How does an antibody grip a surface crowded with carboxylates? Burying an acidic side chain strips away its water, a cost that has to be repaid with hydrogen bonds or an opposite charge. This site on dTDP-4-dehydrorhamnose 3,5-epimerase from Acidimicrobiia poses that problem to an antibody Fv.

Target sequence: MKATRSDAAGFAEVHEAYFSRVDPDAVRAWKRHSEMTVNVVVPVGHVRFVVAVDDETFQEFDLGPEHDYGRLTIEPGIWFGFKGGEEGGLVLNLANILHRPDEADGAELEHFDYIW

Starting Fv: VH: QVQLQQSDAELVKPGASVKISCKASGYTSTAYFIHWVKQKPEQGLEWIGYIRVLTGSTKYNEKFKGKATLTADKSSSTAYMQLNSLTSEDSAVYFCKMGNRPYWGQGTTLTVSS VL: DIVMTQSQKFMSTSLGNRVSVTCKASQNIFNPLAWFQQKPGQSPKTLIYSASRRFSGVPDRFTGSGSGTDFTLTINNVQSEDLAEYFCQQQLSSPRTFGGGTKLEIK

A model of the two together, with the target as the first chain:
């Protein structure tokens, strides 16, 4: 299972790579980066990523080896969140910048009218 | 326990205005939406619009622009819908609902009669 | 506006049977579709969101299915308390239009 390719759509040079464990049914939302291009894969388990297109419109991406394995790219300025499936999952983030707290925003779950 | 409490039934004359309230209790966030829905007897449901309580941002069904005005007071967790230039076609039960969450108000019956 | 059509205005069934209520969108709405139950004189009650997901406390005999334009609410093992009108609503875009409703009667 490939994580990233330089000739693929959404590619950004990797400056920091890290894993995040997502517990079964755990929800982490909402996040927005002003600078980071988010590139994630789920090599183990199942994690549903949700992108808020606007206040009412959402796109869901069920990532995992037995779901839709692939690299999801989320451009800067886009709100997103994620939920662990029944077995949870492991997320690999291929960040194009080093972590900086001042480039990211958070909001509470109710900020968007999405039902997790 | 989350509850949406709406104001009492109204009996009004044509041409008047009315303001219906929807107070949320038992919910700790102010970052939610209140949607308004119209139901006439023996007819379906019509979506009027929503308001984001935290910011006052609104969106309306075009059919109700000019008829309905949505406001909110986040400090009291209360949303309002004002209906203007009332006619008999505005006689209905009006519900508030907390976004896509399963919380509905009890409904407010509006009767427009001469 | 996205037109939501519930072609069955009335349905009649017996206790313990399985019934299916259908809802058709005039264009692809992907999966943001909700189902509501409304008993006479009451507020609507939300049963299903995102086409197939049940809210907590909704009996598992209620199942939602479909995506795109064709959606179904299935009630297995119909109970007497299921006497109600059932509405679909697309939640993709404003205005959030409802279907015309389907009244379920129990013989």
């Amino acid at each position: 299972m490939k994580a990233t390719r330089s000739d693929a759509a959404g590619f950004a040079e990797v400056h920091e790579a890290y894993f995040s464990r997502v517990d079964p049914d755990a929800v982490r939302a909402w996040k927005r980066h002003s600078e980071m291009t988010v590139n994630v894969v789920v090599p183990v388990g199942h994690v549903r990523f949700v992108v808020a297109v606007d206040d009412e419109t959402f796109q869901e991406f069920d990532l995992g080896p037995e779901h839709d394995y692939g690299r999801l790219t989320i451009e800067p300025g886009i709100w997103f969140g994620f939920k662990g499936g029944e077995e949870g999952g492991l997320v690999l983030n291929l960040a194009n910048i080093l972590h900086r707290p001042d480039e990211a925003d958070g909001a509470e779950l109710e900020h968007f009218d999405y039902i997790w | 326990q989350v509850q949406l409490q709406q104001s009492d039934a109204e009996l009004v004359k044509p041409g008047a205005s009315v303001k219906i309230s929807c107070k949320a209790s038992g919910y700790t966030s102010t970052a939610y939406f209140i949607h308004w829905v119209k139901q006439k007897p023996e007819q379906g449901l019509e979506w009027i619009g929503y308001i984001r309580v935290l910011t006052g941002s609104t969106k309306y069904n075009e059919k109700f622009k000019g008829k309905a005005t949505l406001t909110a007071d986040k400090s009291s967790s209360t949303a309002y819908m004002q209906l203007n230039s009332l006619t008999s076609e505005d006689s209905a039960v009006y519900f508030c609902k907390m976004g896509n969450r399963p919380y509905w108000g009890q409904g407010t019956t509006l009767t427009v009669s001469s | 506006d996205i037109v939501m059509t519930q072609s069955q205005k009335f349905m009649s069934t017996s206790l313990g049977n399985r019934v299916s209520v259908t809802c058709k969108a005039s264009q692809n709405i992907f999966n943001p579709l909700a189902w509501f139950q409304q008993k006479p004189g009451q507020s609507p009650k939300t049963l299903i969101y995102s086409a197939s997901r049940r809210f907590s406390g909704v009996p598992d005999r209620f199942t939602g299915s479909g995506s795109g334009t064709d959606f179904t609410l299935t009630i297995n093992n119909v109970q007497s308390e299921d006497l109600a009108e059932y509405f679909c609503q697309q939640q993709l875009s404003s205005p959030r239009t409802f279907g015309g409703g389907t009244k379920l009667e129990i013989k």

Numbering runs sequentially along each chain, without an antibody numbering scheme. Every structure and every verdict on binding here is computed, and none is measured.

At the start, the heavy chain meets target Asp55, Glu56 and the stretch from Glu108 to Ile115, while the light chain reaches target Glu56, Thr57, Glu60, Tyr114 and Ile115. Each mutant is made from the running best and compared with it.

Light-chain Phe30Asn is predicted to boost binding. The phenylalanine has no lasting contact, whereas the asparagine grazes target Gln59, Glu60 and Phe61. A small amide may suit this partly polar edge better than an unengaged ring. This mutant becomes the running best.

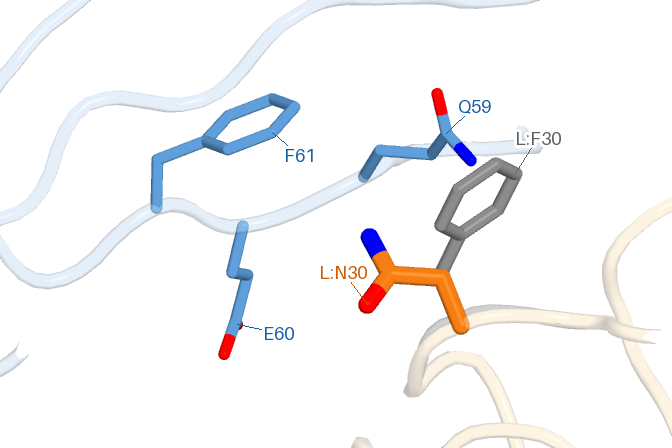
Light-chain Phe30Asn, with the old side chain in gray overlaid on the new pose, the new one in orange, and target Gln59, Glu60 and Phe61 in blue. Each close-up shows one of several predicted models, with close polar atoms joined by dashes; a bond that most other predictions lack is treated as absent in the text.

Light-chain Tyr49His leaves predicted binding about the same. Either ring at this framework position rests against target Ile115. The pose shifts, and target Glu56 trades heavy-chain His35 and Asn100 for heavy-chain Lys59 and light-chain Ser94, so gains and losses may cancel. The change is not kept.

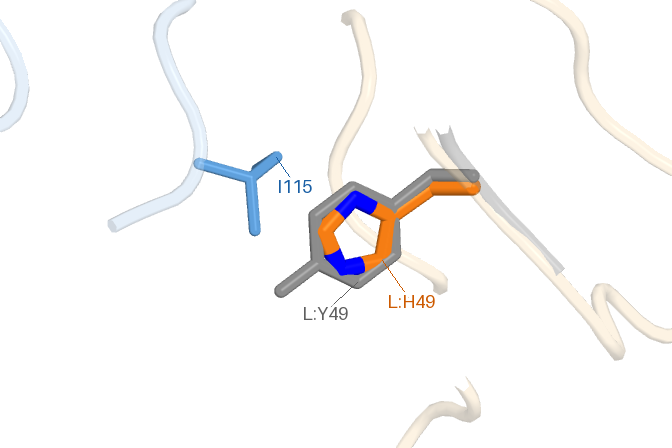
Light-chain Tyr49His beside target Ile115, with the old binder overlaid on the new pose.

The light-chain mutant Pro32Asn + Tyr49Phe + Leu92Phe is expected to be a stronger binder. Position 32 still brushes target Phe58, and position 49 still lies against target Ile115. Position 92 exchanges packing against target Gln59 for a faint touch on Thr57. Elsewhere, light-chain Arg53 gains hydrogen bonds to the backbone of target Ile115 and Trp116, while light-chain Ser50 loses its bond to target Glu60. The new bonds may explain the gain, but no single change can be credited. All three are carried forward.

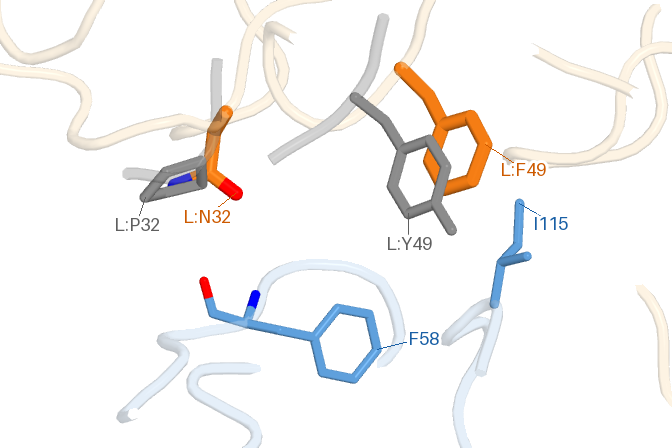
Light-chain Tyr49Phe and Pro32Asn with target Phe58 and Ile115.

Light-chain Arg53Lys is predicted to diminish binding. Lysine keeps this CDR-L2 position's positive charge near target Arg48, a likely repulsion, but loses the backbone hydrogen bonds to target Ile115 and Trp116. Heavy-chain Arg101 also lets go of the target Tyr114 backbone. Arginine's broad guanidinium group appears to supply something that charge alone cannot, and it stays.

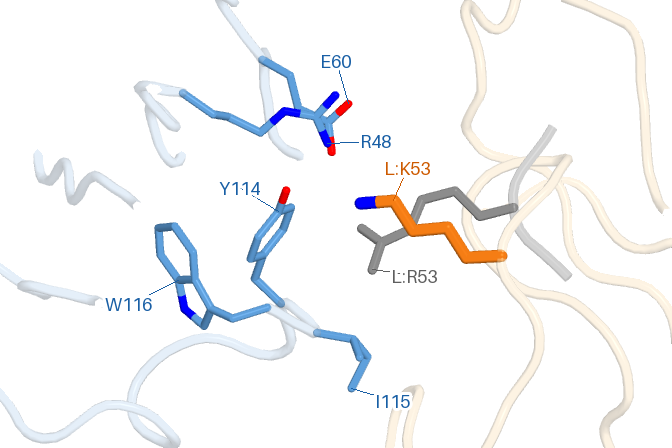
Light-chain Arg53Lys among target Arg48, Glu60, Tyr114, Ile115 and Trp116.

Combining heavy-chain Arg52Lys + Asn100Gln with light-chain Phe49Tyr is predicted to destabilize the complex. Lys52 preserves the salt bridge to target Asp55 and the bond to the His111 backbone, though not the packing there, and Tyr49 still meets target Ile115. In CDR-H3, Asn100 bonds to the backbone of target Glu56 and Asp113, but the longer glutamine reaches that of Glu110 and Phe112 in a shifted pose. Heavy-chain Arg101 loses its salt bridge to target Asp113 as well. This rearrangement is a plausible cause, and the mutant is dropped.

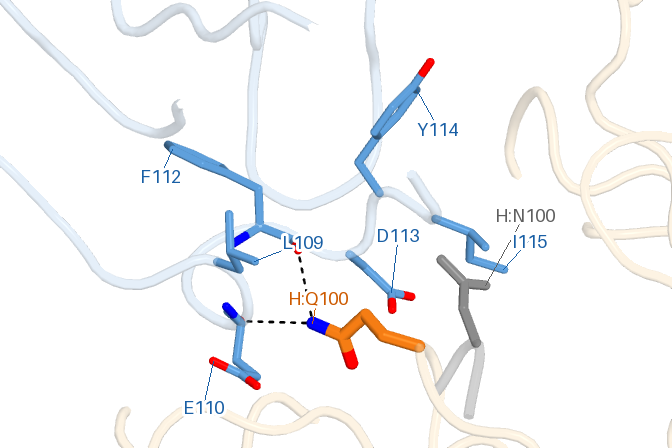
Heavy-chain Asn100Gln along target Leu109 to Ile115, with the old binder overlaid on the new pose.

Heavy-chain Ser29Phe + Arg52Lys with light-chain Asn30Phe is expected to give a much weaker binder. Neither phenylalanine finds a stable partner, whereas the serine skimmed target Glu110 and the asparagine target Gln59. Lys52 still pairs with target Asp55 but loses His111, and target Glu56 loses hydrogen bonds from heavy-chain His35 and Asn100. The damage may be cumulative, and the running best stands.

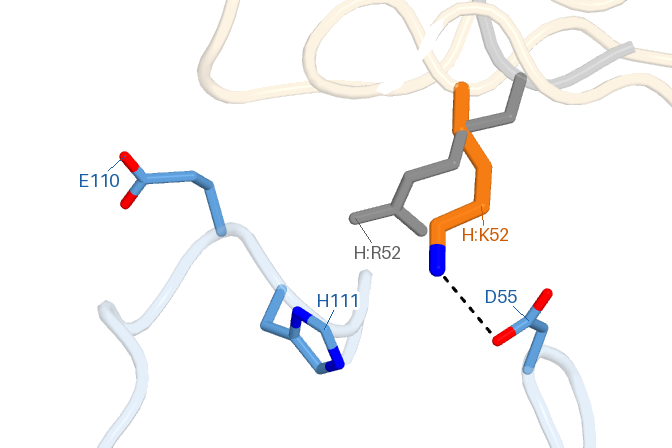
Heavy-chain Arg52Lys near target Asp55, Glu110 and His111.

For heavy-chain Asn100Lys with light-chain Asn31Arg + Arg53Phe, the prediction is diminished binding. As the pose shifts, Lys100 holds on to target Asp113 but not the Glu56 backbone. Arg31 forfeits the asparagine's hydrogen bond to target Glu60, and Phe53 gives up the bonds to target Ile115 and Trp116. Even on an acidic surface, new positive side chains need not find salt bridges. None of these changes is kept.

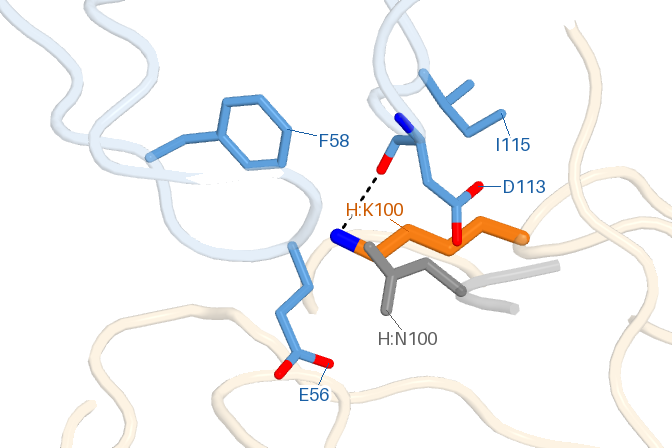
Heavy-chain Asn100Lys with target Glu56, Phe58, Asp113 and Ile115.

Heavy-chain Gly99His with light-chain Asn30Arg + Asn32His is predicted to destabilize the complex severely. The original residues lightly touch target Asp113, Gln59 and Phe58, respectively. The mutant cannot be placed reliably on the target, so contacts offer no explanation. Added bulk or the loss of glycine's backbone freedom could be responsible. It is discarded.

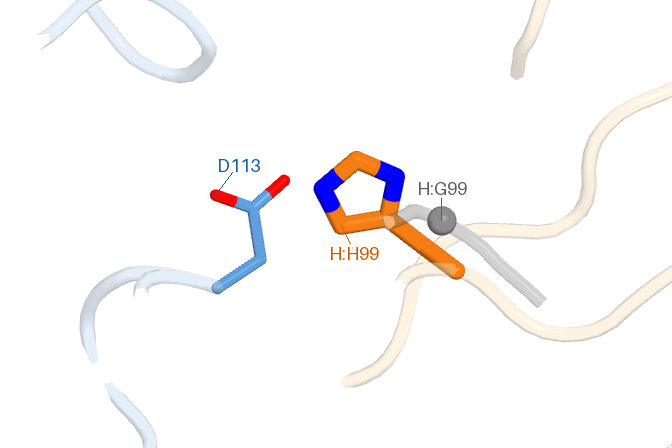
Heavy-chain Gly99His and target Asp113.

With heavy-chain Ser57Asp, the Fv is expected to be a stronger binder. Neither residue at this CDR-H2 position contacts the target consistently, and target Glu56 even loses packing from heavy-chain Tyr50 and a salt bridge from light-chain Arg96. The contacts do not explain the gain. Asp57 joins the running best.

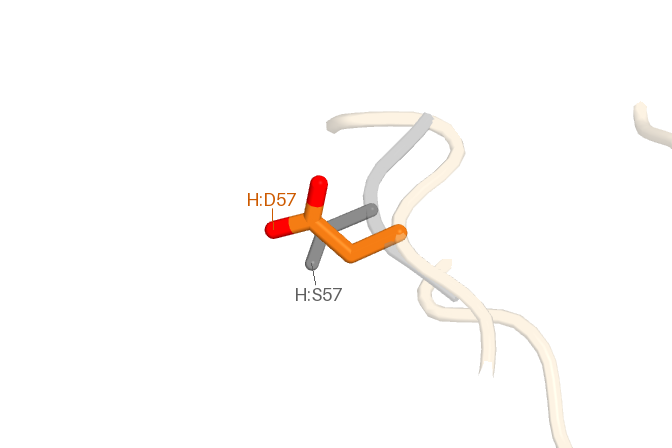
Heavy-chain Ser57Asp, with no target residue near enough to be drawn.

Light-chain Phe49Val is predicted to diminish binding sharply. Valine still touches target Ile115, but across the interface heavy-chain Phe33 and His35 lose their hold on target Glu56, despite new contacts there from heavy-chain Tyr50 and light-chain Ser94. Since histidine could stand in for tyrosine, a flat ring at position 49 may seat the Fv in a way that a short, branched side chain cannot. Phenylalanine remains.

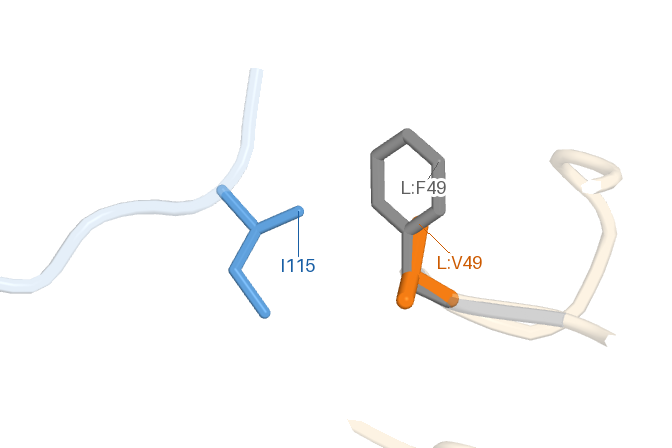
Light-chain Phe49Val beside target Ile115, with the old binder overlaid on the new pose.

Light-chain Arg53Ser is expected to make a weaker binder. Serine removes the positive charge near target Arg48, but also the salt bridge that arginine now makes with target Glu60 and its bonds to the Ile115 and Trp116 backbone. Those interactions seem to outweigh the repulsion, so arginine is retained.

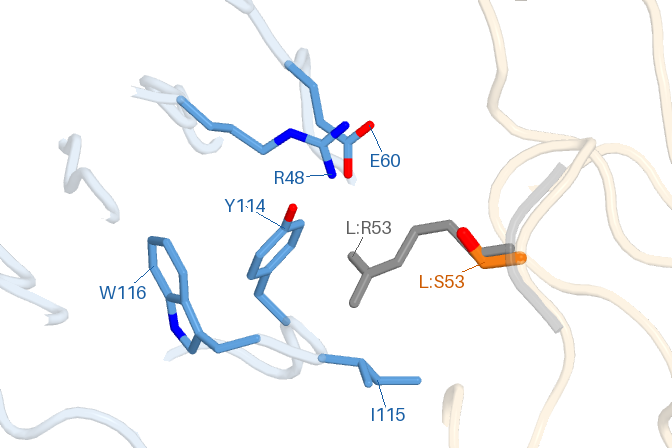
Light-chain Arg53Ser among target Arg48, Glu60, Tyr114, Ile115 and Trp116.

Heavy-chain Asn100Phe greatly destabilizes the predicted complex. Asparagine ties CDR-H3 to the backbone of target Glu56 and Asp113, linking both halves of the site. The mutant yields no trustworthy pose, so the cause is uncertain, but a bulky ring without hydrogen-bonding groups probably fits this polar spot poorly. The change is set aside.

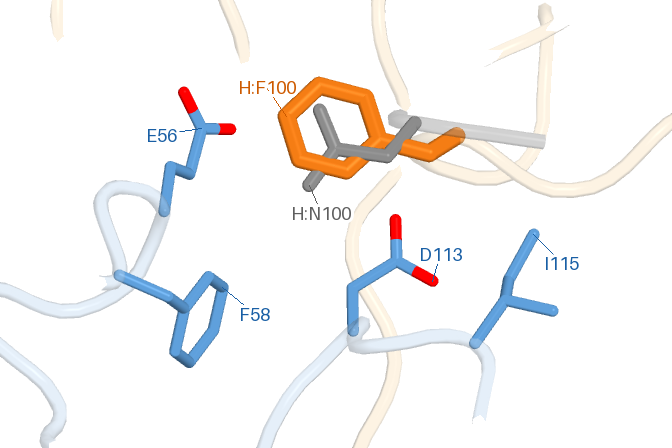
Heavy-chain Asn100Phe with target Glu56, Phe58, Asp113 and Ile115.

Heavy-chain Ala31Asp + Phe33Asn with light-chain Ser52Thr is predicted to stabilize the complex. In CDR-H1, Phe33 lay against target Asp55, Glu56 and Asp113, whereas Asn33 hydrogen-bonds to Asp55 and Glu56. Heavy-chain Tyr50 also gains a bond to target Asp55. Asp31 only skims target Glu110 and His111, where alanine packed against Glu110, and light-chain position 52 stays unengaged. Offering the carboxylates an amide is the likeliest benefit, although that change is not tested alone. All three enter the running best.

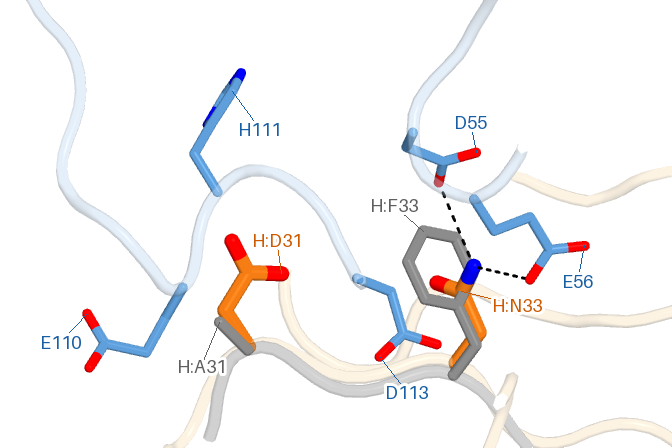
Heavy-chain Phe33Asn and Ala31Asp with target Asp55, Glu56, Glu110, His111 and Asp113.

The heavy-chain mutant Arg101Lys is expected to be a far weaker binder. Lysine keeps this CDR-H3 position's salt bridge to target Asp113, but loses the hydrogen bond to the Tyr114 backbone and the packing against Ile115. Arginine's longer reach and flat tip apparently let it do these jobs together, and it stays in place.

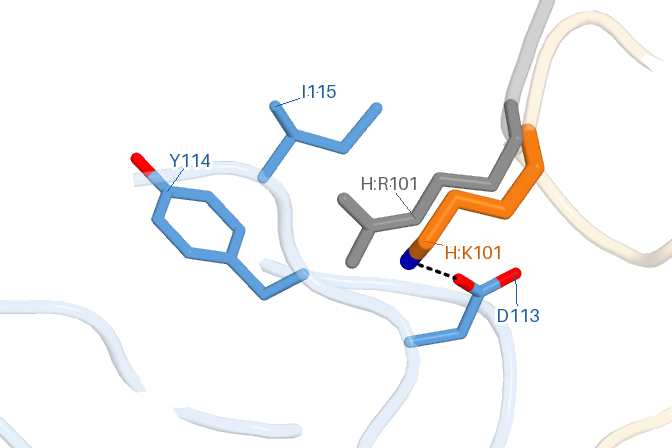
Heavy-chain Arg101Lys next to target Asp113, Tyr114 and Ile115.

Heavy-chain Ser29Arg + Asp31Lys + Asn33Leu is predicted to diminish binding. Arg29 lies against target Glu110 as serine did, and Lys31 stays at the fringe of Glu110 and His111, with neither forming a salt bridge. Leucine cannot make the asparagine's hydrogen bonds to target Asp55 and Glu56. Heavy-chain Tyr50 and Arg52 also lose their bonds to target Asp55 and His111, respectively. This thinner polar network probably accounts for the decline, and the mutant is not kept.

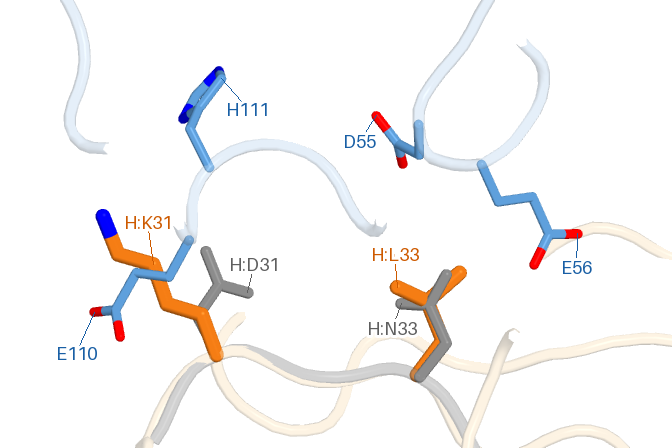
Heavy-chain Asn33Leu and Asp31Lys with target Asp55, Glu56, Glu110 and His111.

The overall best design carries heavy-chain Ala31Asp + Phe33Asn + Ser57Asp and light-chain Phe30Asn + Pro32Asn + Tyr49Phe + Ser52Thr + Leu92Phe. It is expected to be a much stronger binder than the starting Fv, and its interface is modelled with confidence.

Final Fv: VH: QVQLQQSDAELVKPGASVKISCKASGYTSTDYNIHWVKQKPEQGLEWIGYIRVLTGDTKYNEKFKGKATLTADKSSSTAYMQLNSLTSEDSAVYFCKMGNRPYWGQGTTLTVSS VL: DIVMTQSQKFMSTSLGNRVSVTCKASQNINNNLAWFQQKPGQSPKTLIFSATRRFSGVPDRFTGSGSGTDFTLTINNVQSEDLAEYFCQQQFSSPRTFGGGTKLEIK

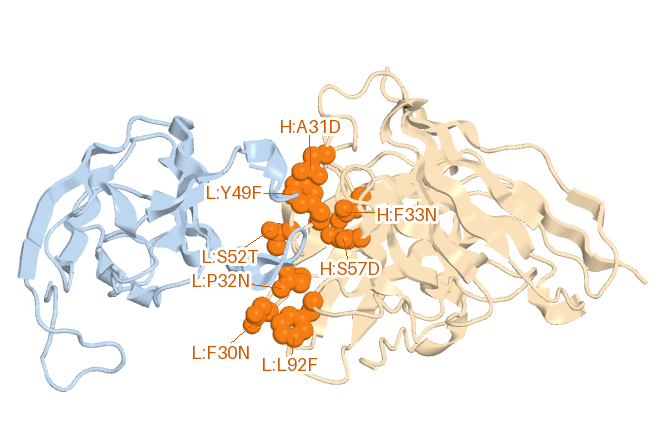
The final complex, with the target in pale blue, the binder in pale orange and side chains that differ from the start as orange spheres.

Against this target, the predictions favor well-placed hydrogen-bond donors over added positive charge. Target Asp55 and Glu56 are served by heavy-chain Asn33, His35, Tyr50 and Arg52 and by light-chain Arg96, while light-chain Asn31 bonds to target Glu60. The backbone at the target's C-terminal end is best met by a compact amide at heavy-chain position 100 and by arginines at heavy-chain 101 and light-chain 53. Target Ile115 offers the main nonpolar contact, covered by rings at light-chain 49 and 55. At the margins, the predictions prefer light-chain Asn30 and, for reasons the contacts leave open, heavy-chain Asp57.

They disfavor lysine in place of heavy-chain Arg101 or light-chain Arg53, valine at light-chain 49, and a bulky ring at heavy-chain 100. Less certainly, because the changes come in groups, they also disfavor hydrophobic side chains at heavy-chain 33 and extra positive residues that have no carboxylate to pair with.